Client: How does the starting minibinder sit on its target, the UPF0102 protein DDW65_07900 from a Bacillota bacterium?

Target: MNLSKNIKMNSLSNKKDLGDWGENIAAEFLKKQGYLVIDRKFSCPYGEIDLIAREGPIWCFVEVKTRNSSSFGYGYQGVTRLKQKHIIKVAQYYLNQAALYDAPARFDIVSIDLVSTADYKISLIRNAFYMS

Starting design: MIRMLTQKEQFEYFKKSDSIIILRKDGNLTAIPVYDKNGQLSFEELIELAKEILKEEYKEEVEEVFVVYNGEIYKLYLDGRLEKVEIE

Backbone model:
């Protein structure tokens, strides 16, 4: 019996609820991993970042991805270069607004894979993409 | 300007927990701890996932793959061998 089919159909019919669910799950997971979650759904003229958190001194700008697959994706496969550029611009805006001019920063992905068993898997991909 | 971490800084943070560490061809590190609802993956499960990453998903951008488990660092080779290593 494959219950994930029914769960995925319901979730896909309400994109806002799936996004909110994923963000909530990711935020709780990050807290368990020792992150301090600072902000959610930060918006500015350049776009939006799902979660902003700290791991020690590092400011982490986190994209949350929910997938219908058991495979793990890296940032380049799961986040387009255009999206990466937008996230980087939003992160720069955030740091400037907060007067954090020399704070170390990182771009992370939390991947939530909805597998065929009613369970899901969470992956944290640290430094999934970066500026050169 | 966003301050990015150096490779050494990245490694110092990533080696502190059980994880798969991917050295990319451009010198950056990516770290992947993986969890299901039952908790963190076992050593055997981490090795199998690391083999999958090395072979299939990141081949053209991956230089090396390491597995950190219980404070030990292992280099994973294409033929599946593990070599315990010391990395600074």
């Amino acid at each position: 019996m494959n219950l994930s089919k029914n769960i995925k159909m319901n979730s896909l019919s309400n994109k806002k609820d799936l996004g909110d669910w994923g963000e909530n799950i990711a935020a709780e997971f990050l807290k368990k991993q020792g992150y301090l979650v600072i902000d959610r759904k930060f918006s500015c003229p350049y776009g939006e970042i799902d979660l902003i958190a700290r791991e020690g001194p590092i400011w982490c700008f986190v994209e949350v991805k929910t997938r219908n697959s058991s495979s793990f994706g890296y940032g380049y496969q799961g986040v387009t270069r255009l999206k990466q550029k937008h996230i980087i611009k939003v992160a720069q805006y955030y740091l400037n607004q907060a007067a954090l001019y020399d704070a170390p920063a990182r771009f992370d992905i939390v991947s939530i894979d909805l597998v065929s068993t009613a369970d899901y898997k969470i992956s944290l991909i640290r430094n999934a993409f970066y500026m050169s | 300007m966003i301050r990015m971490l150096t490779q050494k800084e990245q490694f110092e943070y990533f080696k502190k927990s059980d994880s798969i560490i991917i050295l990319r061809k451009d010198g950056n590190l990516t770290a992947i701890p993986v969890y299901d609802k039952n908790g963190q993956l076992s050593f055997e499960e981490l090795i199998e996932l690391a083999k999958e990453i090395l072979k299939e998903e990141y081949k053209e951008e991956v230089e090396e793959v390491f597995v950190v488990y219980n404070g030990e660092i292992y280099k994973l080779y294409l033929d599946g061998r593990l070599e315990k290593v010391e990395i600074e």

Consultant: The binder's second strand pairs with the target strand running from Ile122 to Arg126. Its N-terminal loop lies against target Ala91, Phe107 and Met131, its first helix meets target Ile58, and its second helix reaches target Tyr74. All structures and outcomes here are computed predictions, not laboratory measurements.

Client: The first step combines L29K and K37T. What happens?

Consultant: Binder Leu29 makes a backbone hydrogen bond to target Asn127, and Lys37 forms a salt bridge with target Asp119. The pair is expected to hurt badly. No reliable binding pose emerges, so the damage can't be traced to either mutation.

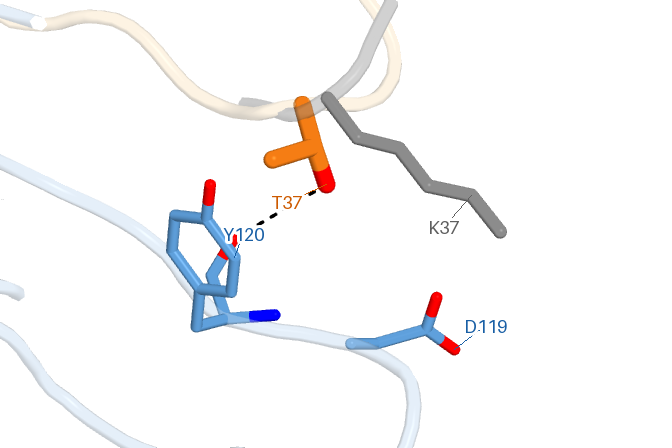
K37T near target Asp119 and Tyr120, with the old side chain gray, the new one orange and target residues blue. In every panel, a dashed line is a polar contact in that particular model; the text follows the consensus of the predictions, so the two can differ.

Client: What about D26M with T30M?

Consultant: Binder Asp26 hydrogen-bonds to target Tyr130, and Thr30 to the backbone of target Asn127. This variant is a poorer predicted binder. Met26 finds no stable partner, while Met30 lies against target Tyr76, Ile125 and Ala128. The added packing may not repay the lost hydrogen bonds.

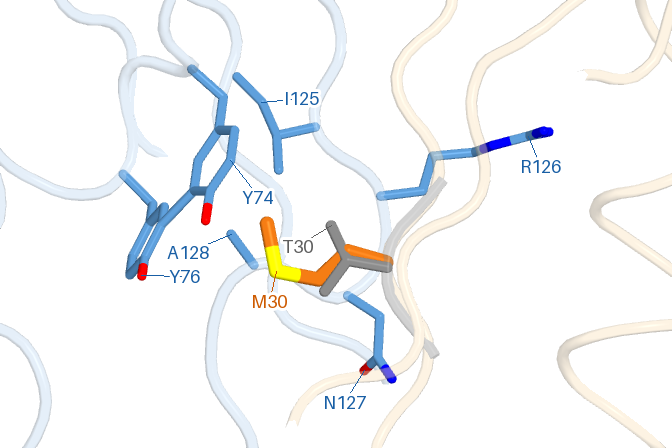
T30M among target Tyr76, Ile125, Asn127 and Ala128.

Client: And D36K?

Consultant: Binder Asp36 only grazes target Tyr120 and Lys121. The prediction is essentially unchanged. Lys36 holds no lasting contact, and reversing the charge probably matters little at such a peripheral position.

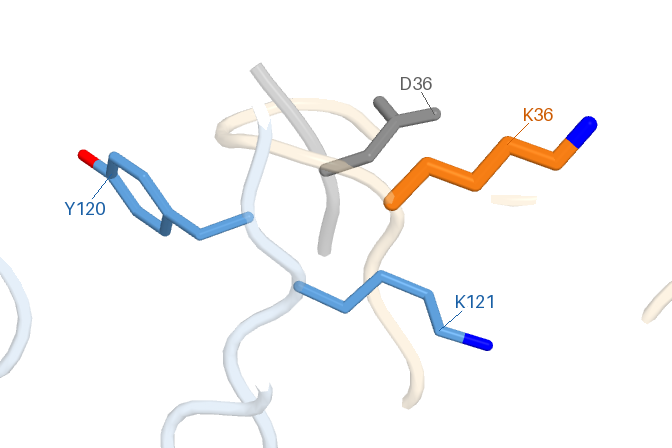
D36K beside target Tyr120 and Lys121.

Client: How does I53W fare?

Consultant: Ile53, in the binder's second helix, rests against target Tyr74. The mutation is computed to be unfavorable. Tryptophan loses that contact and establishes no other, perhaps because its broad ring fits poorly where the compact branched side chain sits.

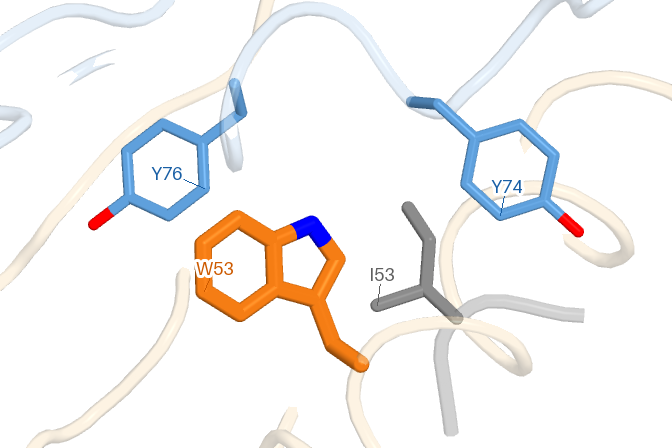
I53W near target Tyr74 and Tyr76.

Client: Suppose R3K comes with D36N.

Consultant: Binder Arg3 touches target Asp102 and Pro104 and pairs its backbone with Ala105, while Asp36 skims target Tyr120 and Lys121. The combination comes out behind in the prediction. Lys3 loses Asp102, and binder Met4 loses target Met131, whereas Asn36 sits much as before. A loosened N-terminal loop is plausible, though neither mutation is isolated.

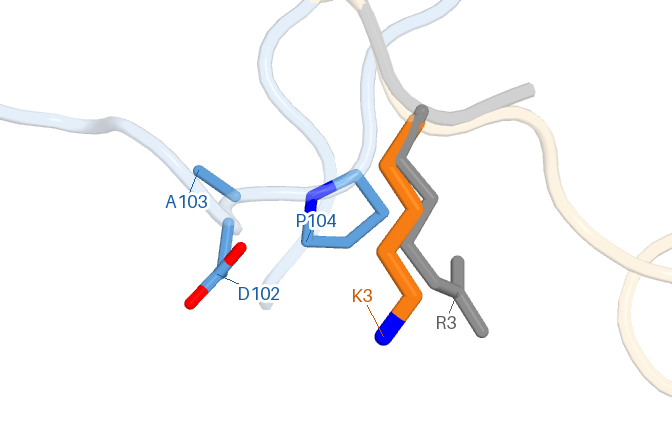
R3K alongside target Asp102, Ala103 and Pro104.

Client: What does M4R do?

Consultant: Met4, in the same binder loop, nestles among target Phe107, Tyr130 and Met131. Replacing it is expected to hurt. Arginine merely brushes target Met131 and Ser132, suggesting that this greasy patch suits a flexible hydrophobic side chain better than a charged one.

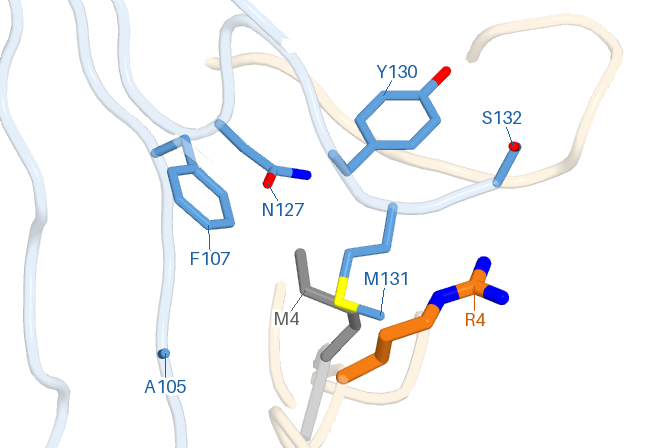
M4R with target Phe107, Tyr130, Met131 and Ser132.

Client: And N28L?

Consultant: Binder Asn28, early in the second strand, leans on target Tyr130. The result is a poorer predicted binder. Leucine touches target Asn127 and Phe129 as well, but binder Asp26 loses its hydrogen bond to Tyr130 and Arg24 its packing there. That disturbance may outweigh the gains, which include new hydrogen bonds from binder Arg3 and Arg24.

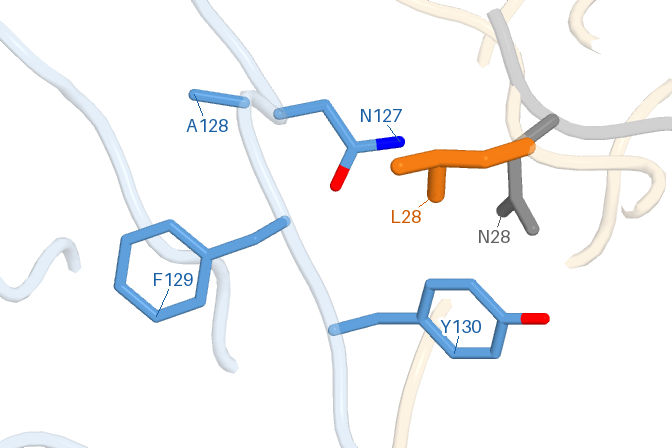
N28L beside target Asn127, Phe129 and Tyr130.

Client: Where does A31S land?

Consultant: Binder Ala31 lies against target Arg126 and pairs with its backbone. Serine comes out ahead in the prediction and enters the baseline. It keeps both interactions and adds a hydrogen bond to Arg126, so a small hydroxyl seems to suit this polar neighbor. Binder Arg24 and Lys37 also gain hydrogen bonds to the target backbone. Arg24 and Asp26 let go of target Tyr130, so losing those contacts isn't always decisive.

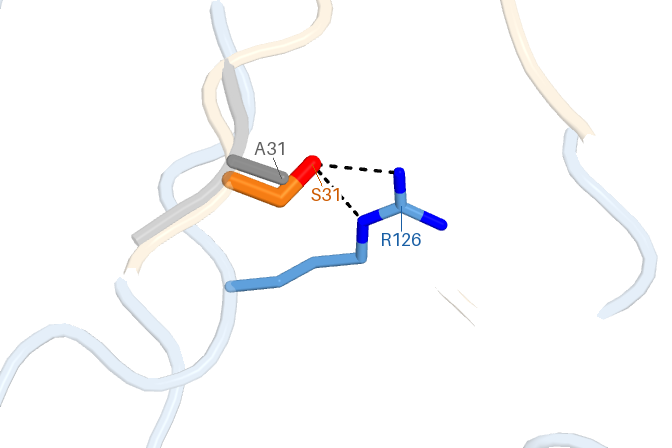
A31S next to target Arg126.

Client: What about I32L plus E57D on that baseline?

Consultant: Binder Ile32 contacts target Ile125, and Glu57 hardly reaches target Gln77. The computed result is about level, so neither is kept. Leu32 retains Ile125 and adds target Tyr74, while Asp57 stays marginal. Both mutations preserve their chemistry, which probably explains the tolerance.

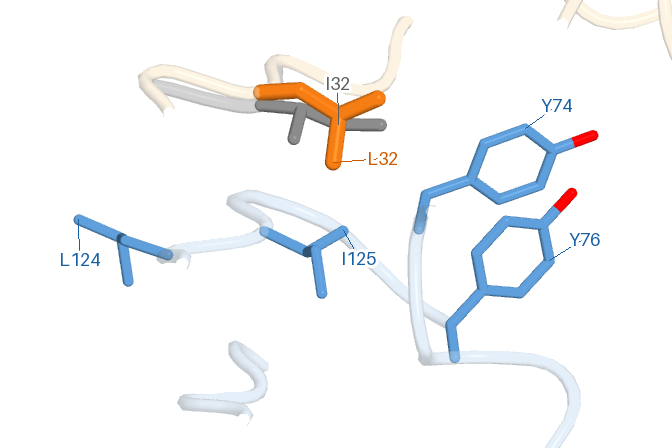
I32L among target Tyr74, Tyr76, Leu124 and Ile125.

Client: And Y35L?

Consultant: Binder Tyr35 rests on target Phe29 and pairs its backbone with Ile122. The mutation makes little predicted difference, and tyrosine stays. Leucine gives up both interactions and touches target Gln33 instead. The contacts don't explain why that costs so little.

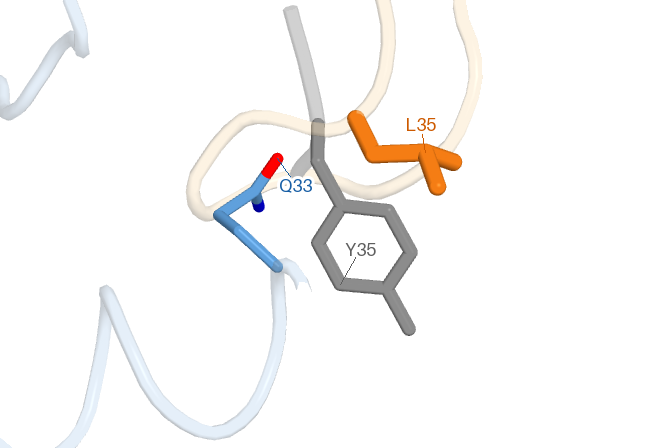
Y35L near target Gln33, with the old binder laid onto the new pose.

Client: How does D36E compare?

Consultant: Binder Asp36 still has only glancing contact with target Tyr120 and Lys121. Glutamate is expected neither to help nor to hurt, and isn't carried forward. Its longer side chain does form a salt bridge with Lys121, but a peripheral charge pair may be worth little when water competes for both partners.

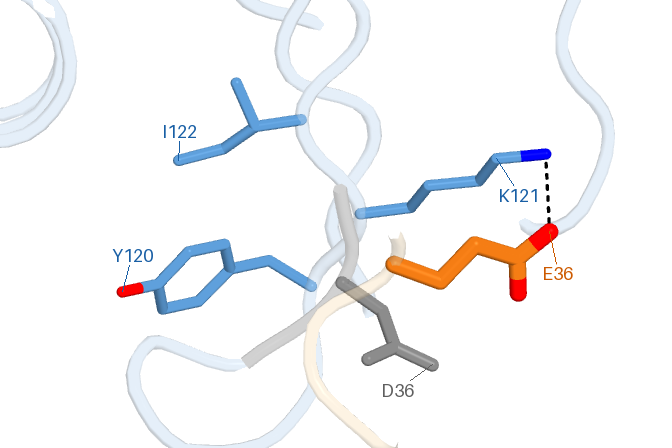
D36E with target Tyr120, Lys121 and Ile122.

Client: What if N28V is paired with T30Q?

Consultant: Binder Asn28 touches target Tyr130, and Thr30 hydrogen-bonds to the target's Asn127 backbone. The pair roughly ties with the baseline in the prediction and is set aside. Val28 keeps Tyr130, while Gln30 keeps its bond and adds others to target Tyr74 and the Ala128 backbone. Contacts lost by binder Phe14, Arg24 and Lys37 may cancel the gain.

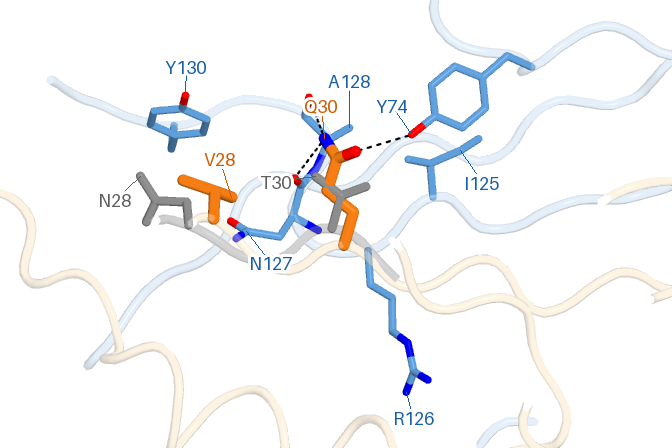
T30Q and N28V near target Tyr74, Asn127, Ala128 and Tyr130.

Client: And Y13I with V34L?

Consultant: Tyr13, in the binder's first helix, covers target Pro57 and Ile58, while Val34 just skirts target Ile122 and Ser123. Together the mutations are computed to be favorable, and both join the baseline. Ile13 keeps only Ile58, Leu34 has no persistent partner, and binder Asp26 regains target Tyr130. These contacts offer no clear explanation, and neither mutation can be credited alone.

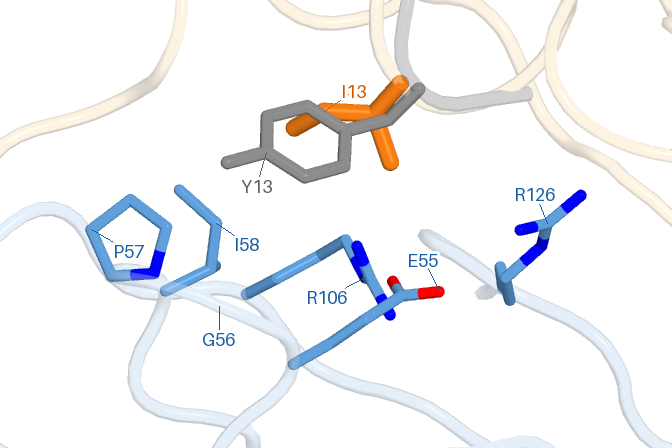
Y13I near target Pro57, Ile58, Arg106 and Arg126.

Client: What does L49E bring?

Consultant: Leu49, in the binder's second helix, sits against target Tyr74. This mutation is expected to help and is carried forward. Glutamate keeps that packing and hydrogen-bonds to target Tyr76, while binder Pro33 regains backbone pairing with target Leu124. Glutamate likely suits these tyrosines because its carbon stem can lie against one while its carboxylate accepts a hydrogen bond from the other.

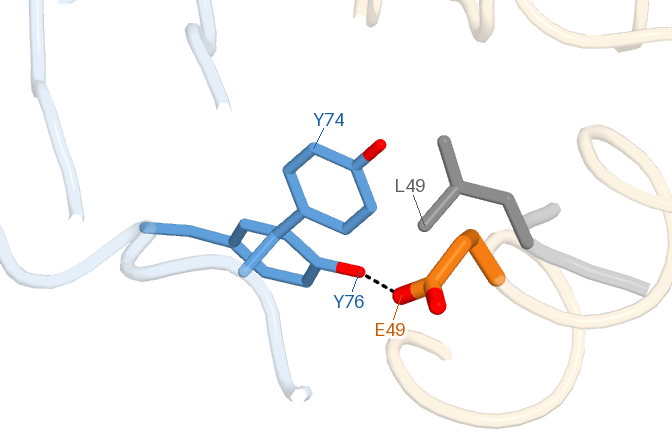
L49E beside target Tyr74 and Tyr76.

Client: How about D18N and P33E?

Consultant: Binder Asp18 has no regular target partner, while Pro33 both packs and pairs with target Leu124. The variant is a better predicted binder and becomes the baseline. Asn18 remains unengaged. Glu33 keeps the Leu124 interactions and forms a salt bridge with target Arg126, which gives up its hydrogen bonds to the side chains of binder Ser17 and Ser31. The bridge is a plausible cause, and strands generally accommodate glutamate better than proline, but the two mutations aren't separated.

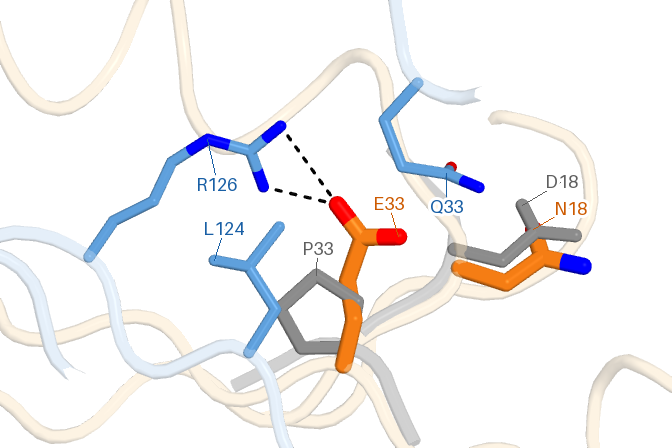
P33E and D18N, with target Gln33, Leu124 and Arg126.

Client: And I2F with L34K?

Consultant: Binder Ile2 fits among target Ala91, Gln92, Leu95 and Met131, and Leu34 now contacts target Tyr74 and Ser123. The prediction hardly moves, so the baseline stands. Phe2 additionally reaches target Ala105 and Phe107, while Lys34 trades its packing for a hydrogen bond to Ser123. The effects could offset each other, or both could be small.

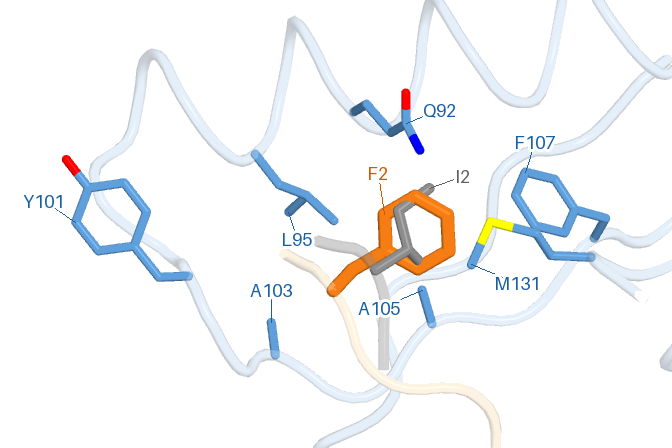
I2F among target Gln92, Leu95, Ala105, Phe107 and Met131.

Client: What happens with T30V?

Consultant: Binder Thr30 still hydrogen-bonds to the backbone of target Asn127. Valine comes out about even in the prediction and isn't adopted. It has a similar shape but no hydroxyl, and only brushes target Ile125 through Ala128. Binder Ile32 and Leu34 gain contact with target Tyr76, so either that compensates or the hydrogen bond is dispensable.

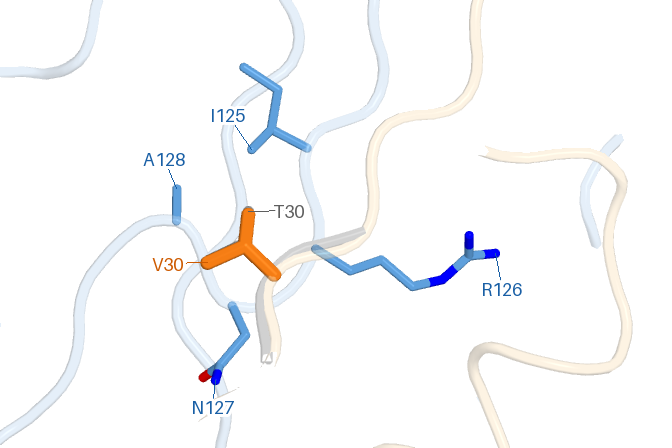
T30V alongside target Ile125, Arg126, Asn127 and Ala128.

Client: Which design is best overall?

Consultant: The one carrying Y13I, D18N, A31S, P33E, V34L and L49E. It is a far better predicted binder than the start, with a confidently modelled interface.

Final design: MIRMLTQKEQFEIFKKSNSIIILRKDGNLTSIELYDKNGQLSFEELIEEAKEILKEEYKEEVEEVFVVYNGEIYKLYLDGRLEKVEIE

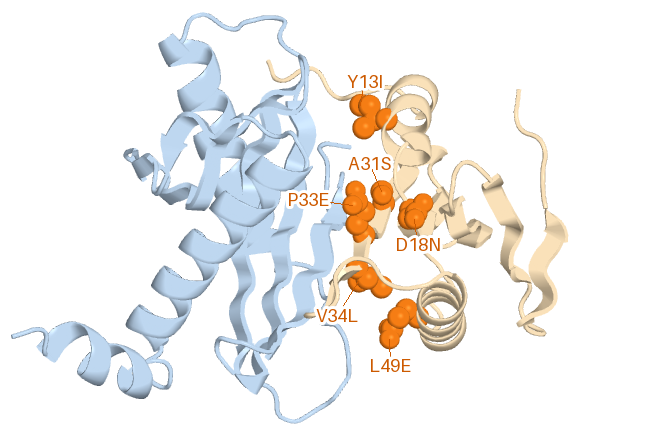
The whole final complex, with the target pale blue, the binder pale orange and side chains that differ from the start as orange spheres.

Client: So what does this target want from a binder?

Consultant: The predictions favor a strand paired along target Ile122 to Arg126, with a small polar residue at binder position 31 and, less certainly, an acidic one at 33 facing Arg126. They favor hydrophobic side chains at binder positions 2 and 4 against the patch around target Leu95, Phe107 and Met131, and at 13 and 32 against target Ile58 and Ile125. Near target Tyr74 and Tyr76, they favor glutamate at binder position 49 and isoleucine at 53.

They argue against arginine at binder position 4, tryptophan at 53, leucine at 28 and especially the L29K and K37T combination. The D26M with T30M and R3K with D36N pairs are also disfavored. Changing the charge at binder position 36 alone brings little predicted benefit, and extra contacts don't by themselves make a better predicted binder.